# Fitting a minibinder to the sheet of a minor capsid protein

The surface to be covered on this minor capsid protein from Bacillales is a set of β-strands bordered by loops and a little helix. Aromatic and aliphatic side chains lie there among acidic and basic ones. The binder, a 77-residue miniprotein with four strands and a helix, meets it mainly through its strands.

Target sequence: MRIGPLPKRWLIHSIEYYEYLGEDDWSNPIYDDPIVIKNVRFDNSTVFSRDTTQTKVLADAVIFVDVTHSDPVLDFKERSKIQFNGRDMILQKVIPCFYPHKNEVRHYELEVI

Starting binder sequence: DENRQRVFLEIQIGDYEFVFRFYRDDDDEVVIDVRVYDDDTDRYYSSTFEFDPDDPDFDDAEELAEKAQSIAEKYFQ

In silico complex, binder last:
Amino acid sequence: MRIGPLPKRWLIHSIEYYEYLGEDDWSNPIYDDPIVIKNVRFDNSTVFSRDTTQTKVLADAVIFVDVTHSDPVLDFKERSKIQFNGRDMILQKVIPCFYPHKNEVRHYELEVI
Amino acid sequence: DENRQRVFLEIQIGDYEFVFRFYRDDDDEVVIDVRVYDDDTDRYYSSTFEFDPDDPDFDDAEELAEKAQSIAEKYFQ
Repeated sequence: MRIGPLPKRWLIHSIEYYEYLGEDDWSNPIYDDPIVIKNVRFDNSTVFSRDTTQTKVLADAVIFVDVTHSDPVLDFKERSKIQFNGRDMILQKVIPCFYPHKNEVRHYELEVI
Repeated sequence: DENRQRVFLEIQIGDYEFVFRFYRDDDDEVVIDVRVYDDDTDRYYSSTFEFDPDDPDFDDAEELAEKAQSIAEKYFQ
């Protein structure tokens, strides 16, 4: 098994990333100007907990950002806003996924709601 | 879009948590994306597998689970 970056042919989407900068005096979020990130994969999947007494929606979608092929790759922050096809979403979790054989991040999975 | 049908499975083997994502790419080939959480290092690792045209039945959860288990058992070999 050869382990390269995510296939570029799969990374067909672009998103707008608005970095969370904090809150104003009225607890409204403040965002930076948008950055367009190219060559990503937006995967519209709902992630649920399996707790039968409580079902929680953990994420509505996952965005794959590949360190080799996506442009730019940022230090992603939770609570940031992401826009795709007119849909605004909030970044819930940033998951860096490493290559199994070297100490380098292969891609990020951004869980959004 | 039927070309983007997806199935997610989670499998725990020892201290490793595997998340499998089965889907078809634009050429109707089955792609298996695997994410592995290692509790000892507190890290996620990932790999992508591409399969021949003999596709698993995405409506047959037992067949998909058997495929995922087979991959997980061989992941560290």

All structures and changes in binding described here are computed predictions, and none has been measured. Each round makes one or more replacements in the reference, meaning the best design so far.

## The binder's first and fourth strands

Round 1 changes binder Phe8 to Arg, and predicted binding moves downward. On strand 1, the phenylalanine only grazes target Asp43 and Ser45. An arginine might in principle pair with that aspartate, but the variant cannot be placed reliably on the target, so its contacts offer no explanation. Phe8 stays.

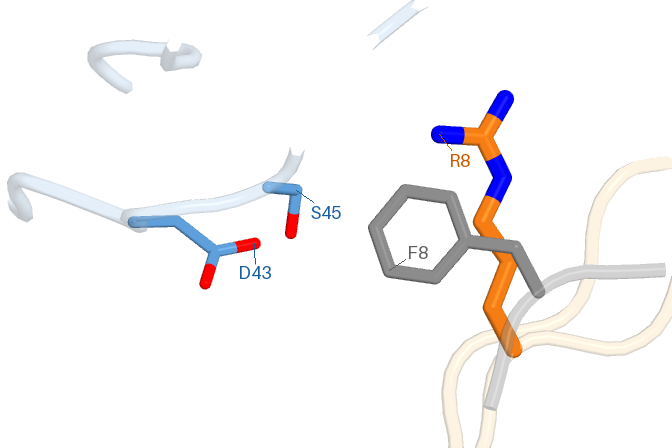
Binder Phe8 to Arg, with the old side chain in gray, the new one in orange, and target Asp43 and Ser45 in blue. In every panel, a dashed line is a polar contact in that particular model; the text follows the consensus of the predictions, so the two can differ.

Round 2 changes binder Arg4 to His and Arg43 to Leu. Modelled binding strength seems far lower than for the reference. Arg4, on strand 1, sits near the like charge of target Arg41, while Arg43, on strand 4, rests against target Phe98 and hydrogen-bonds to Asn103. A leucine side chain cannot make that bond, but the variant's position is uncertain and neither replacement can be blamed alone. Both are discarded.

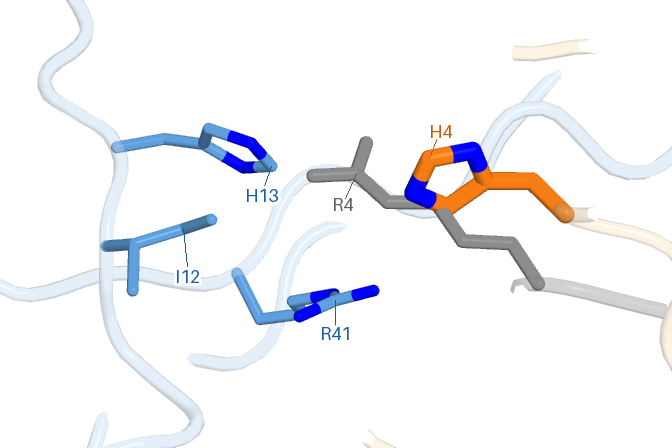
Binder Arg4 to His, overlaid on the earlier pose beside target Ile12, His13 and Arg41.

Round 3 changes binder Ser46 to Asp, after which binding is predicted to be much weaker. This strand 4 serine pairs its backbone with that of target Phe98 and hydrogen-bonds to Arg106 and His107. No dependable complex emerges for the variant. Plausibly, aspartate is too large for the site or is repelled by nearby target Glu109. Ser46 stays.

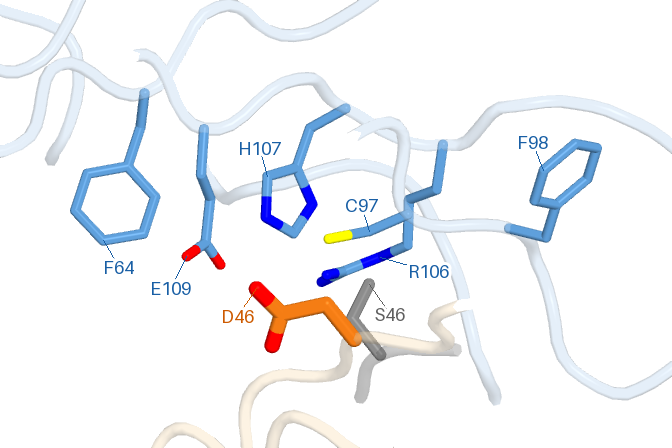
Binder Ser46 to Asp, overlaid on the earlier pose among target Phe98, Arg106, His107 and Glu109.

## The rim of the interface and the surface beyond

Round 4 changes binder Val31 to Leu and Ser47 to Val, and the predicted direction of binding is upward. On strand 3, Val31 has no lasting target contact, whereas the longer leucine reaches target Pro7 and Trp10. On strand 4, Ser47 only brushes target Ile3 and Arg106, whereas valine settles against Pro100.

Elsewhere, binder Glu50 meets target Pro7, binder Tyr75 meets target Met1, and binder Arg4 no longer lies close to target Arg41. Added nonpolar packing is a likely source of the gain, although the share of each replacement is unknown. Both enter the reference.

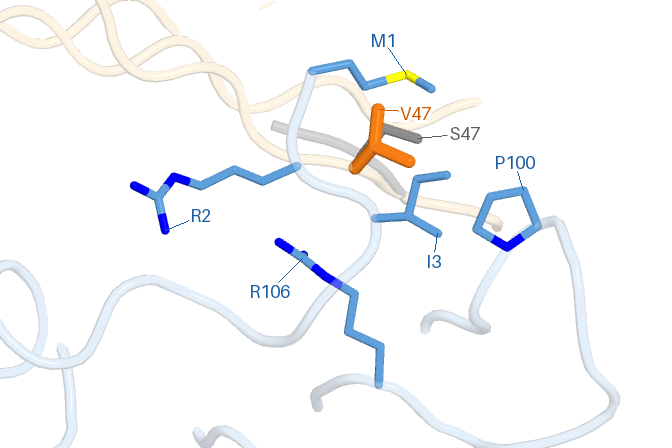
Binder Ser47 to Val, with target Met1, Arg2, Ile3, Pro100 and Arg106.

Round 5 changes binder Asn3 to Ile. Computed binding strength is higher than for the reference. Either side chain at this N-terminal loop position only skims target Trp10 and Arg41. Binder Arg6 loses a hydrogen bond to the backbone of target Asn44, and binder Asp33 loses a salt bridge to target Arg106. A nonpolar residue may suit the neighborhood of the tryptophan, but the contacts do not account for the gain. Ile3 is carried forward.

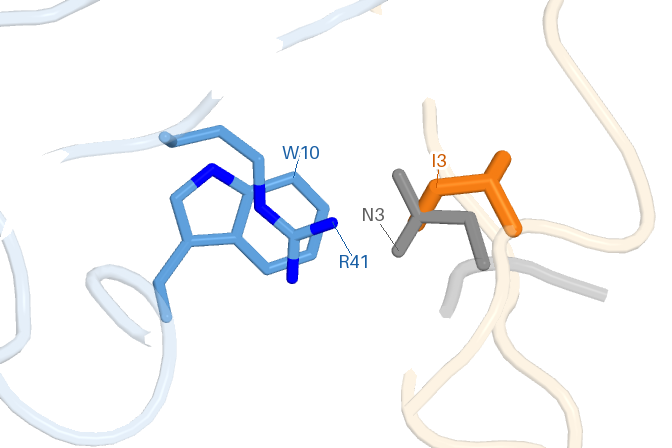
Binder Asn3 to Ile, beside target Trp10 and Arg41.

Round 6 changes binder Glu29 to Ile and Tyr44 to Phe, and binding is expected to be weaker. Glu29, on strand 3, forms a salt bridge with target Arg9, while isoleucine finds no steady partner. On strand 4, phenylalanine preserves the tyrosine's packing against target Ile95 and Cys97 and its backbone bond to Phe98. Binder Phe8 also leaves target Ser45. The lost charge pair is the most visible suspect, though it is not tested alone. Neither replacement is kept.

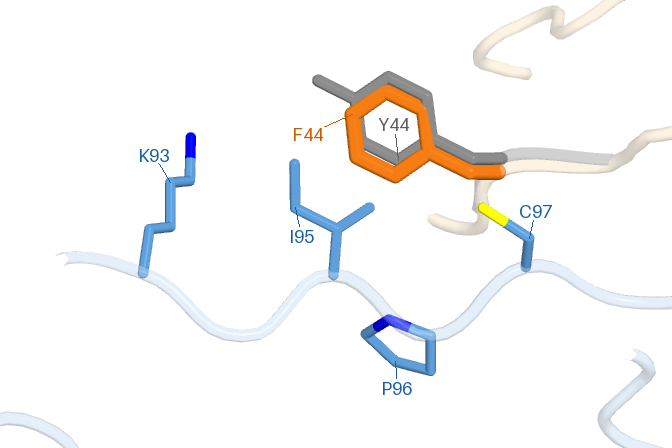
Binder Tyr44 to Phe, with target Lys93, Ile95, Pro96 and Cys97.

Round 7 changes binder Ser70 to Glu, and predicted binding shows no clear movement. Neither residue engages the target from this helix position. The salt bridge between binder Asp33 and target Arg106 returns without evident benefit, and the reference stands.

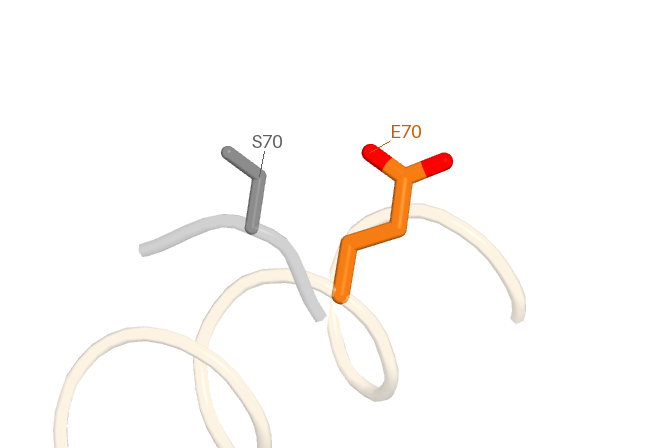
Binder Ser70 to Glu, with no target residue near enough to draw.

Round 8 changes binder Tyr45 to Phe. The variant's modelled binding strength falls below that of the reference. Both rings lie against target Phe98 and Pro100 from strand 4, so no direct contact explains the cost of removing the hydroxyl. Farther away, binder Arg6 and Asp33 gain contacts, while binder Phe8 and Tyr23 lose their packing against target Ser45 and Asp43, respectively. Tyr45 stays.

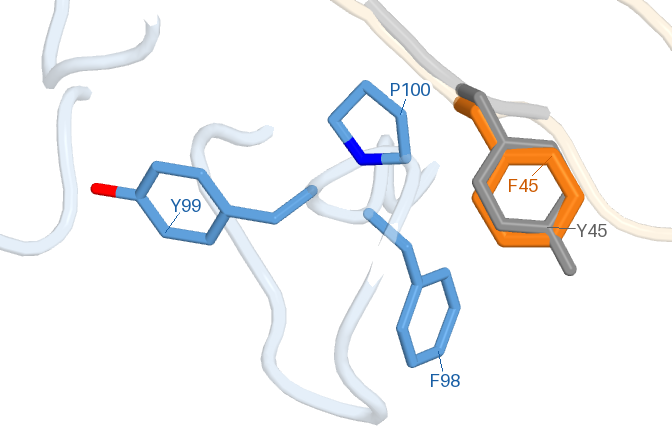
Binder Tyr45 to Phe, beside target Phe98, Tyr99 and Pro100.

Round 9 changes binder Ile3 to Phe and Val47 to Ala, leaving predicted binding about the same. The phenylalanine presses against target Trp10 and Arg41, which isoleucine only skims. In the current reference, Val47 contacts the target's own Ile3, and alanine does too. A gain from the larger residue might offset a loss from the smaller, or both might be neutral. Neither is adopted.

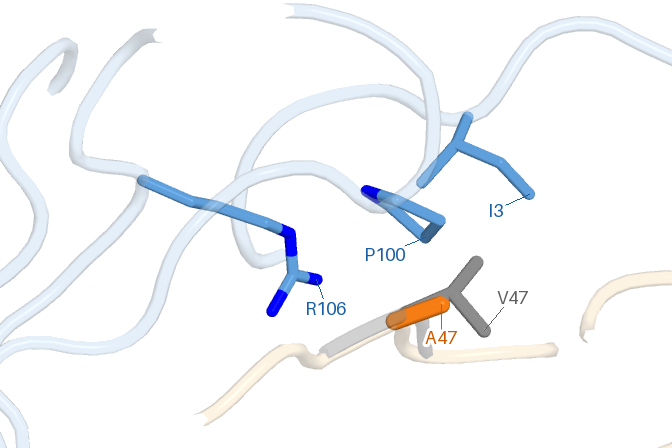
Binder Val47 to Ala, with target Ile3, Pro100 and Arg106.

Round 10 changes binder Asp26 to Glu, with no appreciable shift in computed binding. This loop residue keeps its charge and grows by one methylene group, but still makes no persistent target contact. Asp26 stays.

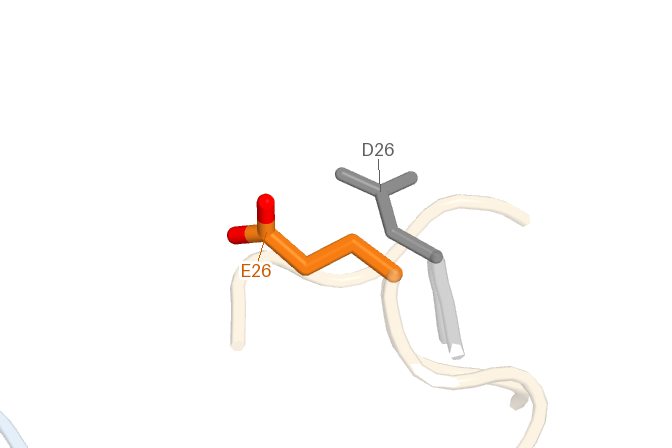
Binder Asp26 to Glu, with no target residue within drawing distance.

## Around target Phe64 and Asp43, and the binder's loops

Round 11 changes binder Asp33 to Leu. Predicted binding strength exceeds that of the reference. On strand 3, the aspartate holds a negative charge close to target Glu109. Leucine, similar in shape but uncharged, packs against target Phe64 instead, so the replacement probably both relieves repulsion and covers an aromatic surface.

The surroundings adjust as well. Binder Val47 moves from target Ile3 to Met1 and Pro100, and binder Thr48 pairs its backbone with that of target Arg2, although binder Arg21 loses its salt bridge to Glu109. Leu33 joins the reference.

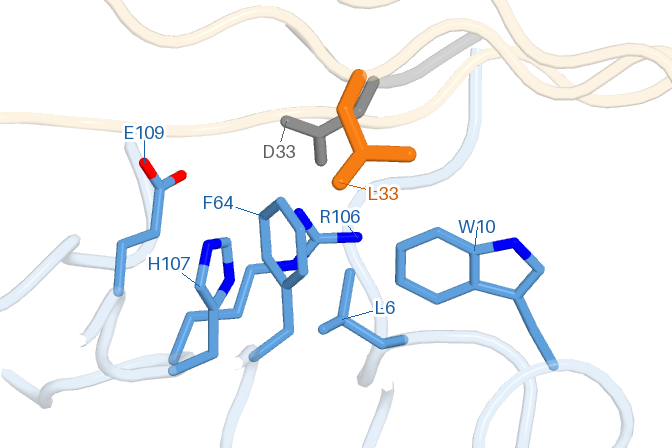
Binder Asp33 to Leu, among target Leu6, Trp10, Phe64, Arg106, His107 and Glu109.

Round 12 changes binder Asp54 to Ser, after which modelled binding is essentially unchanged. Neither loop residue holds on to the target, so the charge here appears to matter little. The reference keeps Asp54.

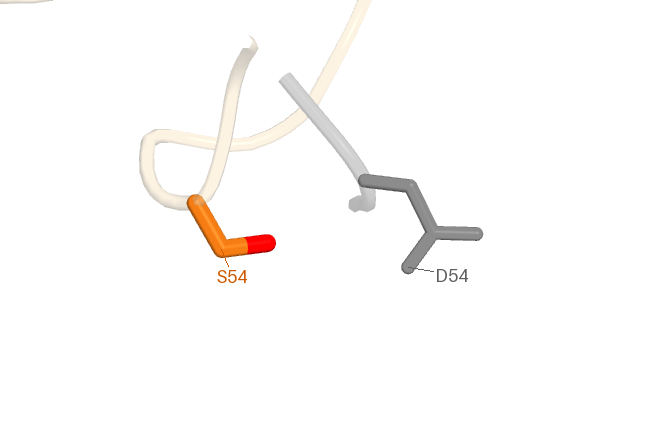
Binder Asp54 to Ser, with the old binder overlaid on the new pose and no target residue close enough to show.

Round 13 changes binder Arg6 to Asp, and predicted binding declines. From strand 1, the arginine forms a salt bridge with target Asp43. Aspartate puts a like charge there, presumably turning attraction into repulsion. The backbone of binder Asp1 also loses its hydrogen bond to target Arg41, and a new salt bridge from binder Asp25 to target Arg9 does not make up the difference. Arg6 stays.

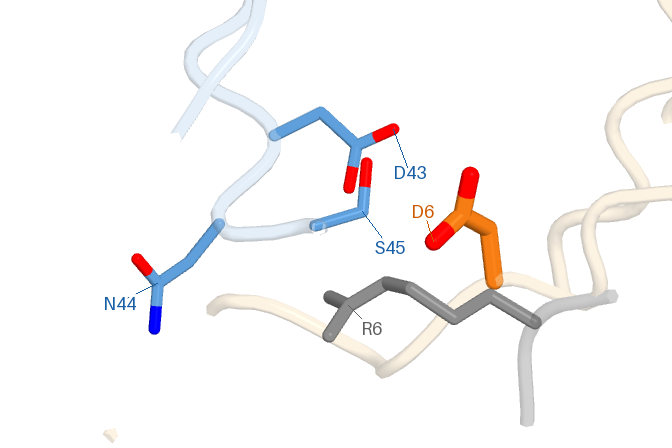
Binder Arg6 to Asp, with target Asp43, Asn44 and Ser45.

Round 14 changes binder Asp1 to Ser and Asp39 to Leu. Computed binding strength seems higher than for the reference. Serine keeps the backbone hydrogen bond to target Arg41 but gives up packing against Ile12. Loop position 39 has no steady target contact before or after. The salt bridge from binder Arg21 to target Glu109 returns, which may help, but the gain cannot be assigned to either replacement. Both are carried forward.

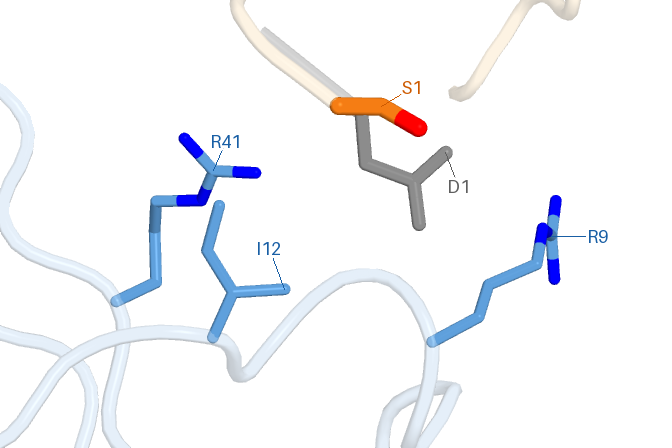
Binder Asp1 to Ser, with target Arg9, Ile12 and Arg41.

Round 15 changes binder Arg6 to Leu, and binding is predicted to be weaker. Leucine touches target Ser45 but provides neither the packing nor the salt bridge at Asp43. Binder Ser1 and Ile3 also lose their contacts with target Arg41. Because leucine is neutral, the result suggests that avoiding repulsion is not enough and that the charge pair itself is useful. The reference stands.

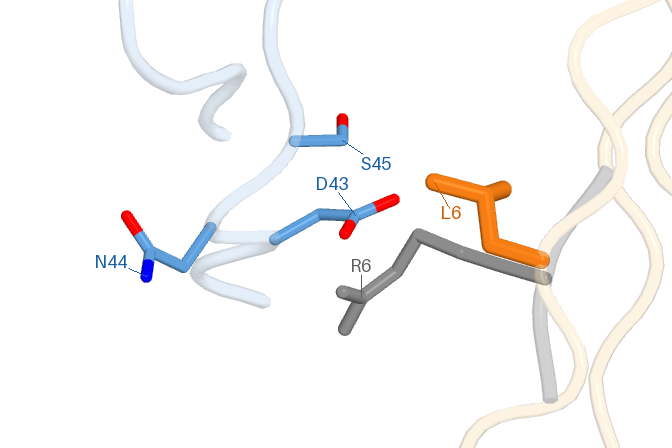
Binder Arg6 to Leu, beside target Asp43, Asn44 and Ser45.

## The binder's helix and first two strands

Round 16 changes binder Leu64 to Ser, and modelled binding moves sharply downward. Neither residue makes lasting contact with the target from the helix, yet the interface shifts. Binder Tyr75 and Phe76 come against target Pro100, while binder Ser1 loses its bond to target Arg41 and binder Arg6 its packing against target Asp43. A small polar residue may undermine the internal packing that positions the sheet. Leu64 stays.

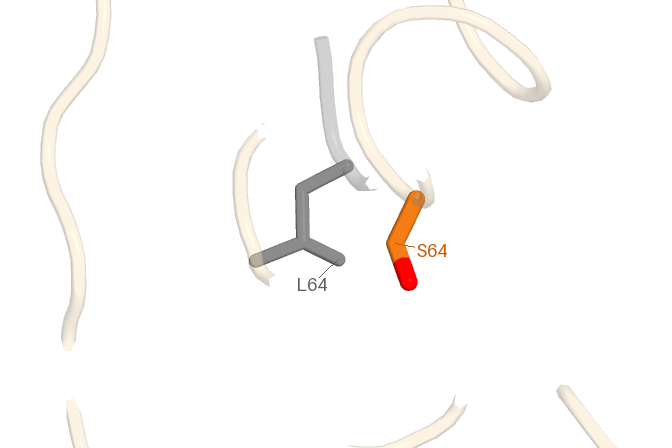
Binder Leu64 to Ser, with the old binder overlaid on the new pose and no target residue in drawing range.

Round 17 changes binder Arg6 to Tyr. Expected binding strength is lower than for the reference. Tyrosine lies against target Asp43 and Ser45 but cannot form the salt bridge, and binder Ser1 again loses its bond to target Arg41. Packing here appears to be no substitute for positive charge, and Arg6 is retained.

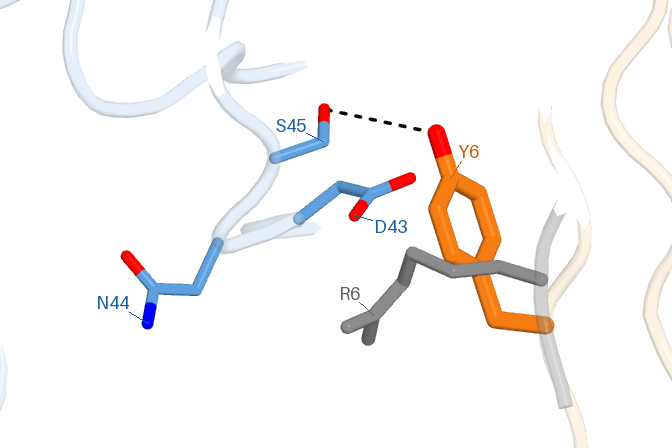
Binder Arg6 to Tyr, near target Asp43, Asn44 and Ser45.

Round 18 changes binder Tyr23 to Arg, after which computed binding is weaker. On strand 2, tyrosine packs against target Trp10 and Asp43 and hydrogen-bonds to the latter. Arginine makes no stable contact, and binder Arg6 loses its hold on Asp43 too. A ring with a polar tip seems to fit this mixed patch better than a flexible cation does. Tyr23 stays.

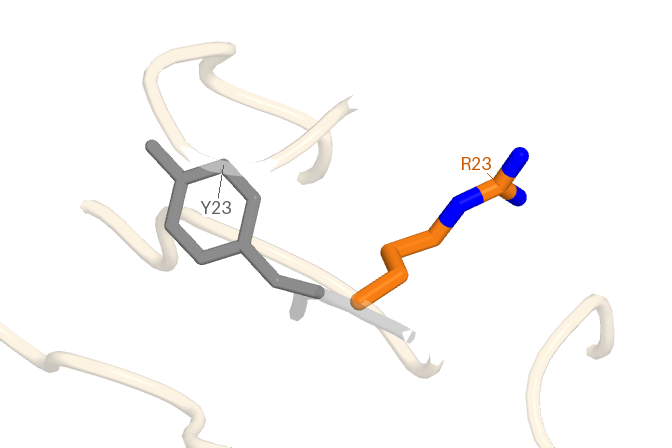
Binder Tyr23 to Arg, with the old binder overlaid on the new pose and no target residue near enough to draw.

Round 19 changes binder Arg24 to Leu and Ile71 to Val, and predicted binding drops steeply. Neither position, on strand 2 and the helix respectively, engages the target steadily before or after. Binder Glu10 loses its salt bridge to target Arg50, while binder Tyr75 and Phe76 gain packing against target Ile3 and Pro100, respectively. An indirect effect through the fold is possible, but its source is unresolved. Both replacements are discarded.

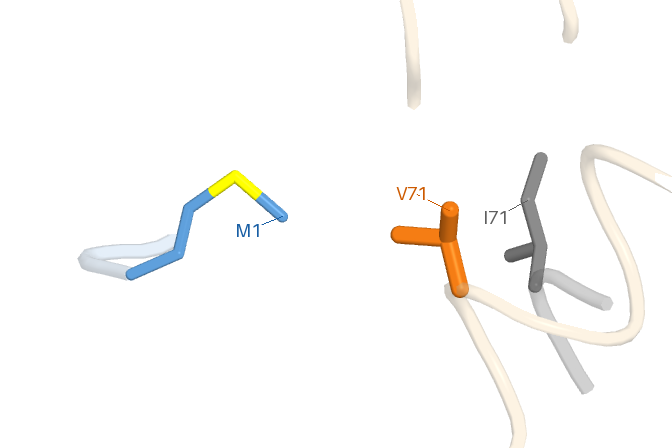
Binder Ile71 to Val near target Met1, with the old binder overlaid on the new pose.

## The whole interface

The best design is the reference from round 14. It carries Asp1 to Ser, Asn3 to Ile, Val31 to Leu, Asp33 to Leu, Asp39 to Leu and Ser47 to Val. Its interface is modelled with confidence, and its predicted binding is far stronger than that of the starting design.

Final binder sequence: SEIRQRVFLEIQIGDYEFVFRFYRDDDDEVLILVRVYDLDTDRYYSVTFEFDPDDPDFDDAEELAEKAQSIAEKYFQ

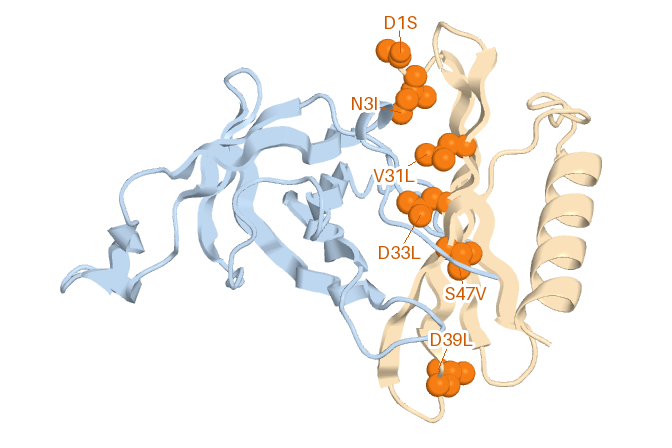
The final complex, with the target in pale blue, the binder in pale orange and the side chains that differ from the start as orange spheres.

The predictions favor a binder whose fourth strand pairs with the target backbone at Phe98, through binder Tyr44 and Ser46. On that strand they prefer a small neutral serine to aspartate at position 46, and tyrosine to phenylalanine at 45. They also favor nonpolar side chains at binder positions 3 and 33, against target Arg41 and Phe64. The pairing of binder Leu31, against target Pro7 and Trp10, with binder Val47, against target Pro100, is favored as well.

The target's charges are best met by complementary partners. Binder Arg6 and Tyr23 serve target Asp43, binder Arg21 and Arg35 pair with target Glu109, binder Glu29 and Glu50 with target Arg9, and binder Glu10 with target Arg50, although not all of these are tested individually. The predictions argue against acidic residues at binder positions 6, 33 and 46, and against arginine at 8 and 23. They also discourage a small polar residue in place of binder Leu64, which appears to support the interface without touching the target.